Mutating a helical minibinder against Cmr5

The target is the CRISPR type III-B/RAMP module-associated protein Cmr5 from a Thermoprotei archaeon: MSRPLIRMIEREEKGINIKENVKEIALLLSNYLDYFTPERYTYTKHGIMGPVGKLLGAMEGMRFKSKEALLGYIINIHNNTSLTKISPEAEKLLEDALDKLISLRSKVSDRTWLRIIRELDYAVYFNRISIILEKVEKKKQSEGE

The starting design is an 86-residue minibinder: SKEKQRLLKIALKLIKEATDIANGMVKTEAKSYLEALKKAEKVATNARSVKELRNLIAILKHMLKVAKQAKADDDADVAEDLEELQ

Predicted complex (target, then binder):
Amino acid sequence: MSRPLIRMIEREEKGINIKENVKEIALLLSNYLDYFTPERYTYTKHGIMGPVGKLLGAMEGMRFKSKEALLGYIINIHNNTSLTKISPEAEKLLEDALDKLISLRSKVSDRTWLRIIRELDYAVYFNRISIILEKVEKKKQSEGE
Amino acid sequence: SKEKQRLLKIALKLIKEATDIANGMVKTEAKSYLEALKKAEKVATNARSVKELRNLIAILKHMLKVAKQAKADDDADVAEDLEELQ
């Protein structure tokens, strides 16, 4: 027992820094969620992550006809479940994340891919929860002066 | 207030359980998870109603579920590393 044990995502695979790729994609998805404004808070995964859960689920199995078809599907979910229609800025964030995910898929093993999807889910979820909890406290301060 | 105090105790217990999981993980993304838990503690102690605490408890239960899955993923990585050393 001489070397430290590490998580799979902290390794390099075929010269690819998995941790940095996960960070970049998680940031794009988290920034997209700044544009997702549900009609009311729900503490379900969809209420927290909006359509990002569906995006990651589709990417996990790579089950879509094209990038454009998947993007259109996700945009439709946004427009049906957010108070505002998707903006060009929010759409670009989704497209950039999707481009990076598609590019990354062929460069990693199936096992690494599943772990990447899970790590994105964790990172985006915890960031979103942190934001929601801040909004709850900010509302209290505004109401109490 | 009696129900509020009961729910506060439950929320703080869930936060402690989640924190213990994060402290037991191989050091990866525990920082952002712990930051979210710190904010959850502020929400719990500043809660003004039973409804607010019930909502927070639902969030905490889901956070705990996600954390348990993340730790299971870490444990699987450790087991794979040990097997490859064979």

The site is mostly helical. At its centre, the target presents Tyr122, Tyr125, Phe126 and Ile129, with Tyr43 on a nearby loop. Target Arg111, Arg115, Arg118 and Glu119 lie toward one end, and Leu133, Glu134, Glu137 and Lys140 toward the other. The binder lays its second and third helices across this surface. Every structure and binding outcome here comes from prediction, and nothing has been measured. Each step makes one mutation in the best design so far and is judged against that design.

The first step, p.Asp74Gln in helix 3, underperforms in silico. The aspartate has no steady partner, whereas the glutamine reaches target Arg7, and other helix 3 residues also gain contacts. These additions do not explain the decline, and Asp74 stays.

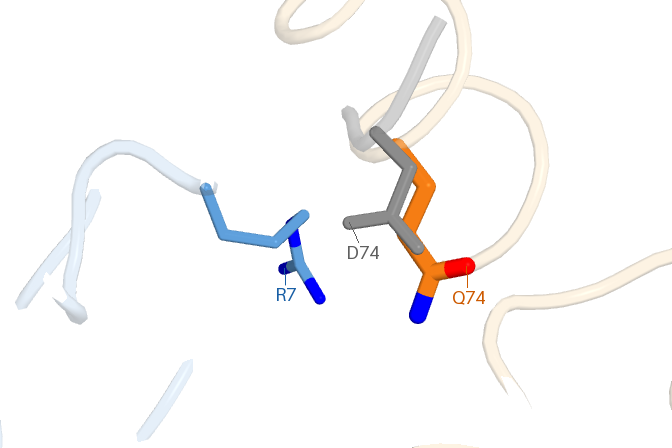
The p.Asp74Gln mutation beside target Arg7, with the old side chain in gray, the new one in orange and target residues in blue. In every panel, a dashed line is a polar contact in that particular model; the discussion ignores those that don't recur across predictions.

Further up helix 3, p.Ala70Glu is expected to reduce affinity. Both side chains rest against target Tyr122, but with glutamate, binder Asp73 loses its hydrogen bond to that tyrosine and binder Asp81 leaves target Leu5. A longer, charged group probably fits beside the ring less well than a methyl. The mutation is dropped.

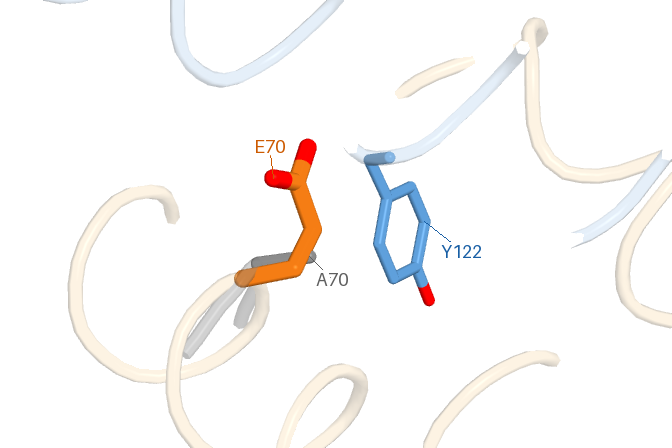
The p.Ala70Glu mutation beside target Tyr122.

In helix 2, p.Lys39Tyr leaves predicted affinity about the same. Lysine hydrogen-bonds to target Ser130, forms a salt bridge with Glu134 and lies against Leu133. Tyrosine gives up the polar bonds but covers target Leu133, Glu134 and Glu137, which may compensate. With no gain, Lys39 remains.

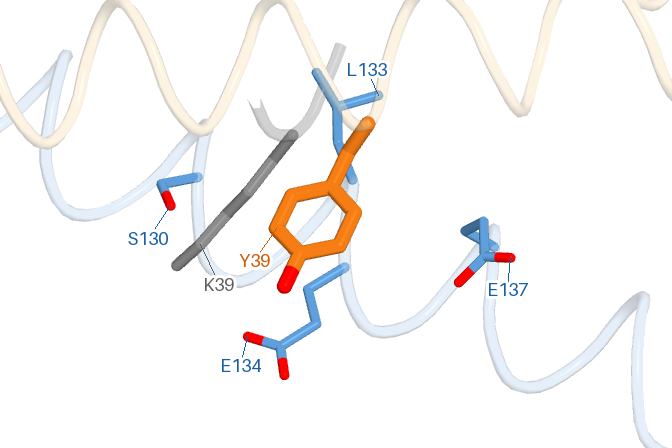
The p.Lys39Tyr mutation with target Ser130, Leu133, Glu134 and Glu137.

Also in helix 2, p.Lys31Asn makes little difference in silico. Neither side chain holds a steady contact with the target. Binder Glu29 gains a salt bridge to target Arg7 but also approaches the like-charged Glu10. The mutation is not kept.

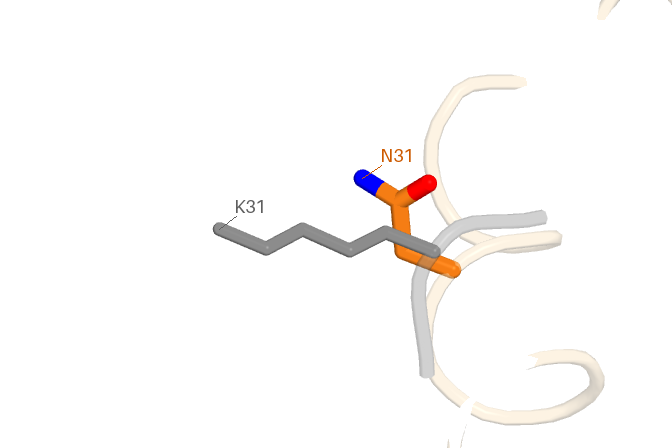
The p.Lys31Asn mutation, with no target residue close enough to draw.

With p.Lys39Ser, affinity is expected to fall. Serine retains none of the lysine's contacts with target Ser130, Leu133 and Glu134. Since tyrosine is tolerated, the likely requirement is enough length to reach this patch, whatever the charge. Lys39 stays.

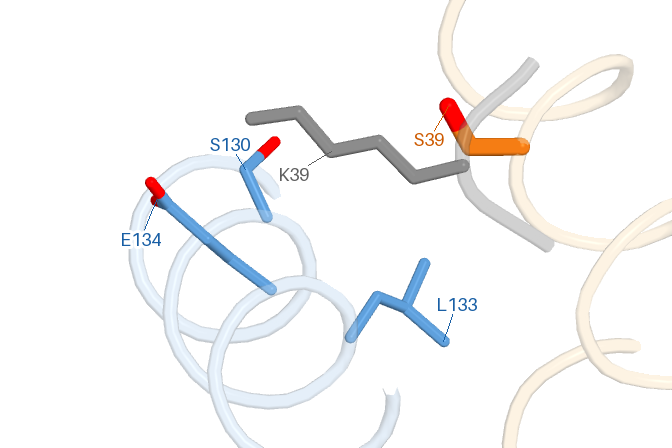
The p.Lys39Ser mutation with target Ser130, Leu133 and Glu134.

Near the start of helix 3, p.Glu52Tyr underperforms by a wide margin in silico. Glutamate forms a salt bridge with target Lys140, although it also sits near the negative Glu137. Tyrosine only leans on Lys140, the binder settles differently, and distant binder Asp81 loses target Leu5. The penalty may reflect this rearrangement more than the lost bridge itself. The mutation is discarded.

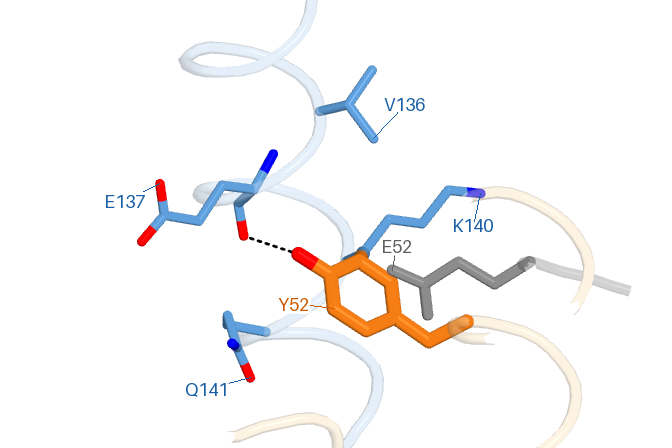
The p.Glu52Tyr mutation with target Val136, Glu137, Lys140 and Gln141.

At the other end of helix 3, p.Asp81Asn is neutral in silico. Contact with target Leu5 gives way to a hydrogen bond with the backbone of target Ile6, apparently an even exchange. Asp81 is retained.

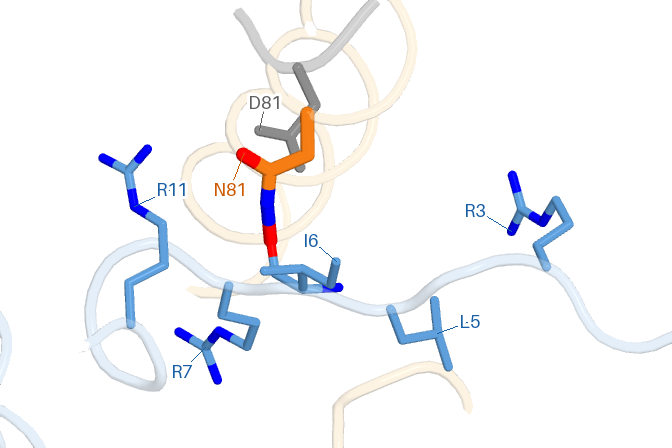
The p.Asp81Asn mutation with target Arg3, Leu5, Ile6, Arg7 and Arg11.

The next step, p.Ala70Pro, is expected to reduce affinity greatly. Position 70 trades its contact with target Tyr122 for a backbone hydrogen bond to Arg118 as the binder moves. Binder Asp73 loses its bonds to target Arg118 and Tyr122, and binder Asp77 loses its salt bridge to target Arg115. Proline lacks the amide hydrogen that a helix uses, so it plausibly distorts this stretch. The starting design remains the best so far.

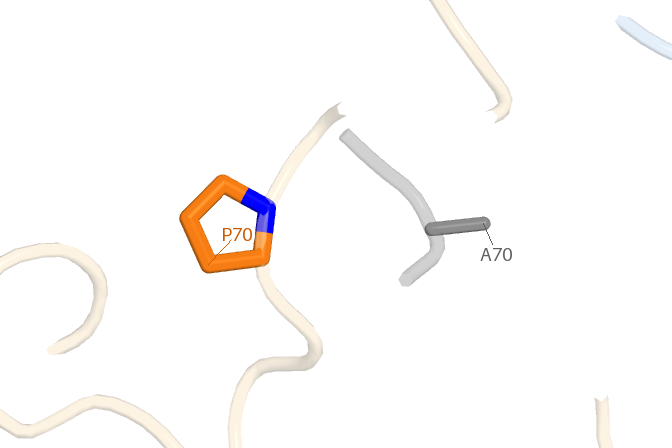
The p.Ala70Pro mutation, with the old binder laid onto the new pose and no target residue close enough to draw.

Early in helix 2, p.Glu29Ala outperforms by a wide margin in silico. Glutamate only grazes target Lys19 and Glu119. With alanine, the binder reseats: the new residue nestles against target Tyr122 and Ala123, and its backbone hydrogen-bonds to Glu119. Binder Lys27 and Thr28 also engage Glu119, and the backbone of binder Val26 bonds to target Lys19, while binder Asn55 loses its packing against target Tyr43. Removing a negative charge near Glu119 probably allows this closer approach. The mutation is carried forward.

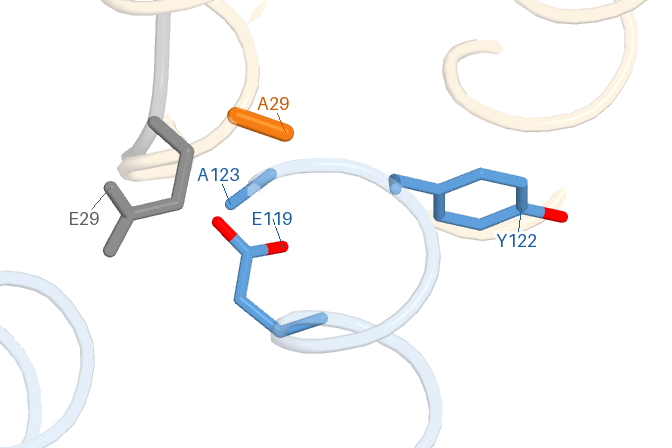
The p.Glu29Ala mutation with target Glu119, Tyr122 and Ala123, the old binder laid onto the new pose.

On this background, p.Ala29Tyr is expected to leave affinity about unchanged. The ring touches target Glu119, Tyr122 and Ala123 and extends to Phe126, but the backbone hydrogen bonds from binder positions 26, 28 and 29 disappear. That so large a residue is tolerated suggests that glutamate's drawback is its charge more than its size. Ala29 stays.

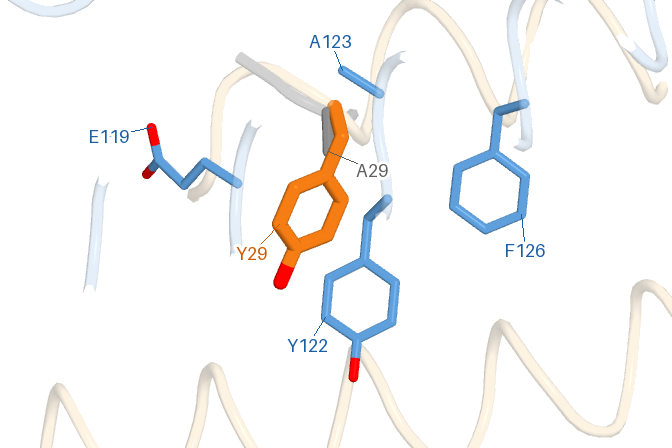
The p.Ala29Tyr mutation with target Glu119, Tyr122, Ala123 and Phe126.

In helix 1, p.Leu8Arg is expected to enhance affinity. Neither residue contacts the target steadily. Elsewhere, binder Met63 gains a backbone hydrogen bond to target Tyr125 and binder Asp73 settles against target Tyr122, while binder Val26, Asn46 and Arg48 lose contacts. The effect appears indirect, and these exchanges do not clearly explain it. Arg8 joins Ala29 in the best design so far.

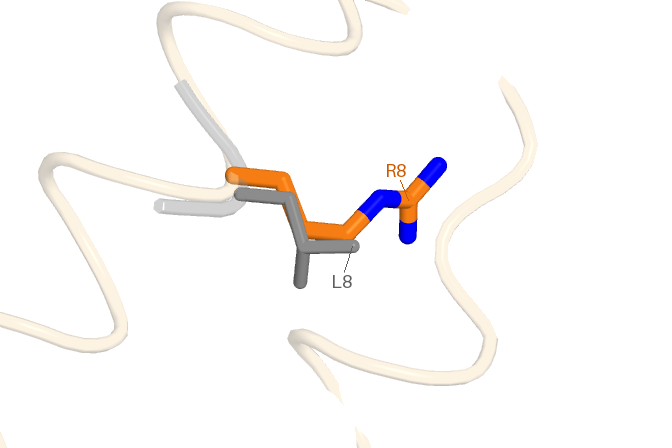
The p.Leu8Arg mutation, with no target residue close enough to draw.

Near the binder's C terminus, p.Glu84Asp performs about equally in silico. Both acids form a salt bridge with target Arg111, so this pairing seems to tolerate a shorter side chain. Glu84 is kept.

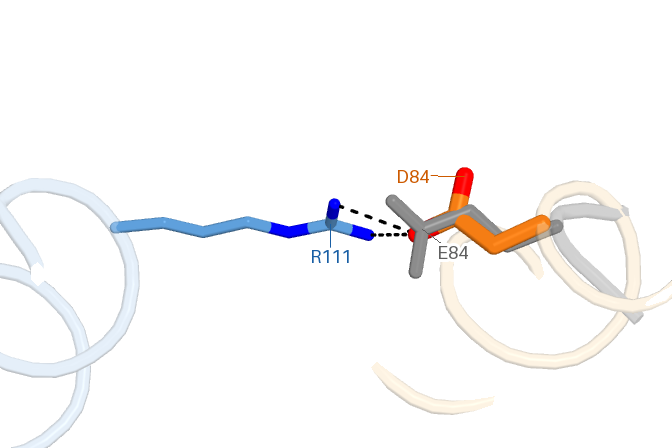
The p.Glu84Asp mutation beside target Arg111.

Midway along helix 3, p.Val66Ala has little effect on predicted affinity. Valine touches target Lys45, Tyr122, Tyr125 and Phe126, whereas alanine keeps only Tyr125 and Phe126. Binder Met63 and Asp73 lose contacts too. The remaining contact with the rings may suffice, but nothing is gained, and Val66 stays.

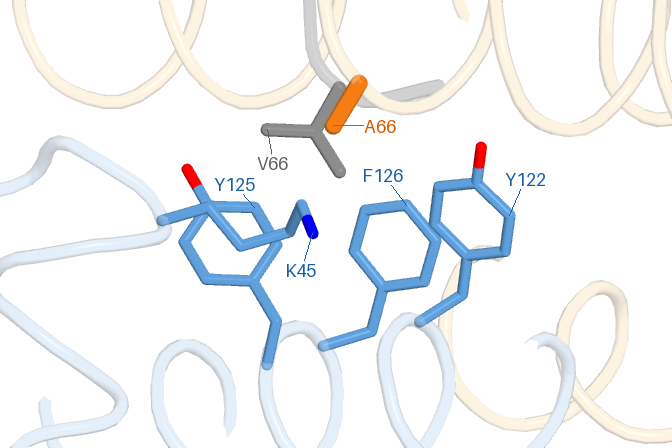
The p.Val66Ala mutation with target Lys45, Tyr122, Tyr125 and Phe126.

Back in helix 2, p.Lys39Asn roughly matches the best design so far in silico. Asparagine loses the salt bridge to target Glu134, yet still touches Leu133 and Glu134 and hydrogen-bonds to both the side chain and backbone of Ser130. This supports the inference that reaching the patch matters more than positive charge. The mutation is not adopted.

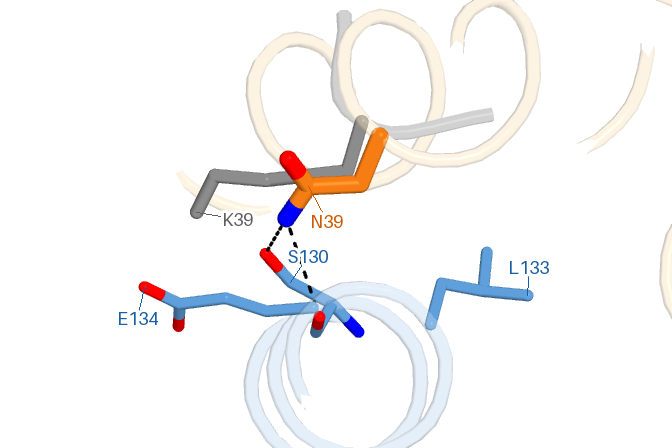
The p.Lys39Asn mutation with target Ser130, Leu133 and Glu134.

In the same helix, p.Tyr33Arg is expected to reduce affinity sharply. Arginine still meets target Phe126, as tyrosine does, but binder Lys27 and Thr28 lose their hold on target Glu119. A flexible, charged chain is probably a poor substitute for an aromatic ring against phenylalanine, and may leave the start of helix 2 less well seated. Tyr33 remains.

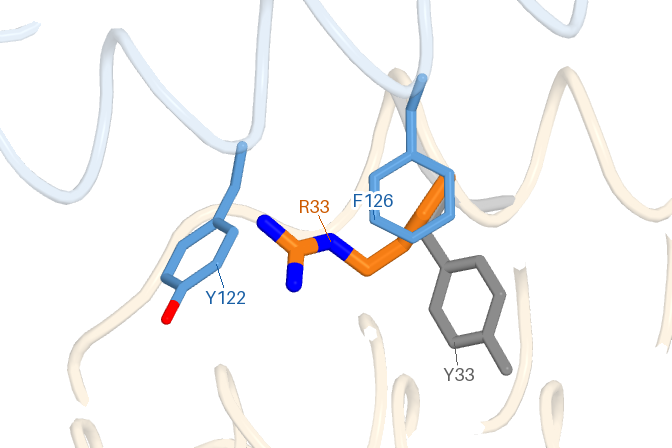
The p.Tyr33Arg mutation with target Tyr122 and Phe126.

Repeated with Ala29 and Arg8 present, p.Glu52Tyr is about neutral in silico. The salt bridge to target Lys140 is again lost, and tyrosine merely brushes target Lys139 and Glu143, while binder Ile59 gains contact with target Leu133. This time the binder stays in place, perhaps because the contacts around Ala29 steady it. The cost of a mutation can thus depend on its background. Glu52 is retained.

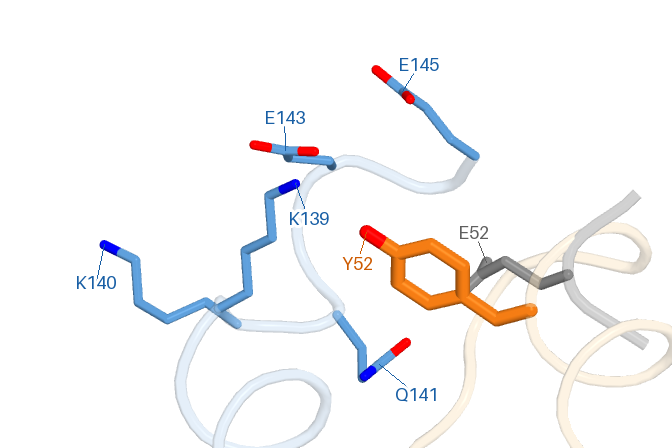
The p.Glu52Tyr mutation with target Lys139, Lys140, Gln141, Glu143 and Glu145.

In the loop between helices 2 and 3, p.Ala47Glu brings no clear change in predicted affinity. A marginal contact with target Lys140 becomes one with Gln141. Binder Asn46 loses its hydrogen bonds to target Glu137 and Lys140, possibly offset by gains such as a bond from binder Arg48 to the backbone of target Val136. Ala47 stays.

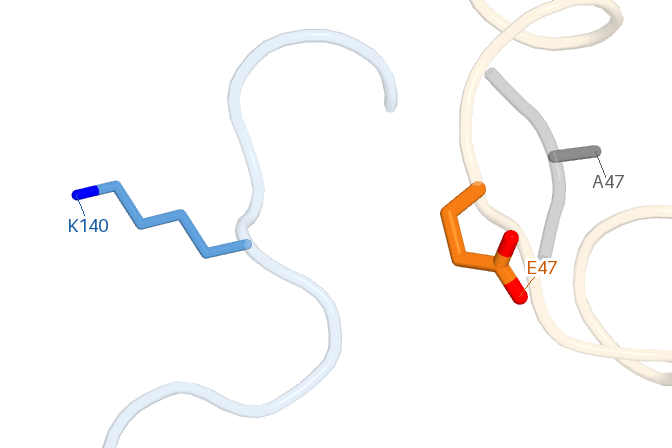
The p.Ala47Glu mutation beside target Lys140.

Late in helix 3, p.Leu82Phe neither outperforms nor underperforms in silico. Both side chains lack a steady target partner, consistent with a hydrophobic exchange that contributes little to the interface. It is not carried forward.

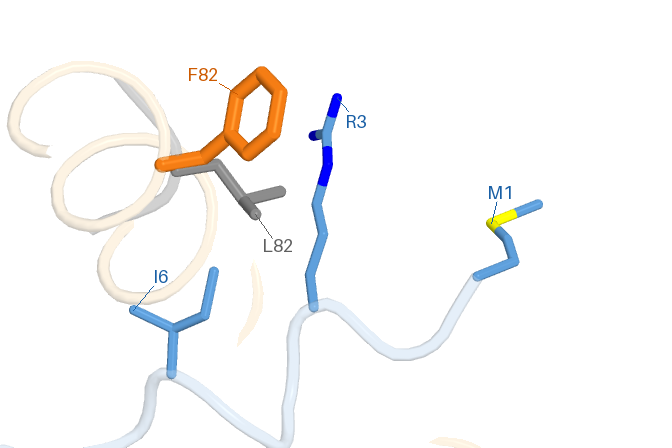
The p.Leu82Phe mutation with target Met1, Arg3 and Ile6.

The best design overall is p.Leu8Arg/p.Glu29Ala, which far outperforms the start in silico and has a confidently predicted interface: SKEKQRLRKIALKLIKEATDIANGMVKTAAKSYLEALKKAEKVATNARSVKELRNLIAILKHMLKVAKQAKADDDADVAEDLEELQ

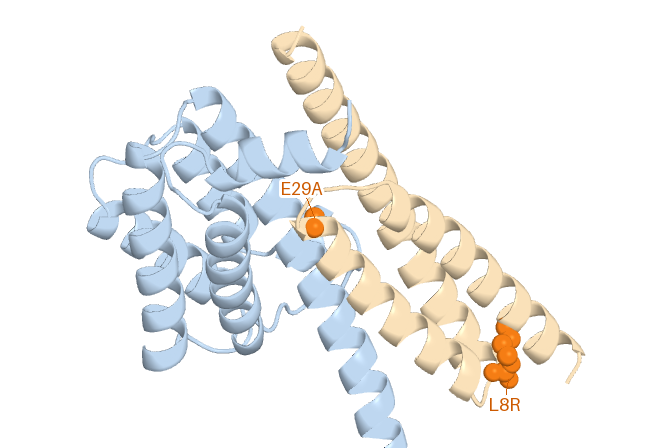
The final complex, with the target in pale blue, the binder in pale orange and the side chains of p.Leu8Arg/p.Glu29Ala as orange spheres.

The predictions favor a binder that covers the target's aromatic centre with largely nonpolar side chains. Binder Tyr33 meets target Phe126, while binder Ile59, Met63, Val66 and Ala70 spread over target Tyr43, Ile129, Tyr125 and Tyr122. Alanine serves at position 66 and is the best residue tried at 70. The largest predicted gain comes from an uncharged residue at binder position 29, where alanine lets the neighbouring backbone bond to target Glu119. Away from the interface, arginine is favored over leucine at position 8, for unclear reasons.

At the edges, the models pair binder Asp73, Asp77, Glu80, Asp81 and Glu84 with target Arg111, Arg115 and Arg118. They favor a side chain at binder position 39 that reaches target Leu133 and Glu134, as lysine, tyrosine and asparagine do. Glutamate at 52, opposite target Lys140, is the safer choice across backgrounds. The predictions argue against glutamate at 29, arginine at 33, serine at 39, glutamate or proline at 70, and glutamine at 74.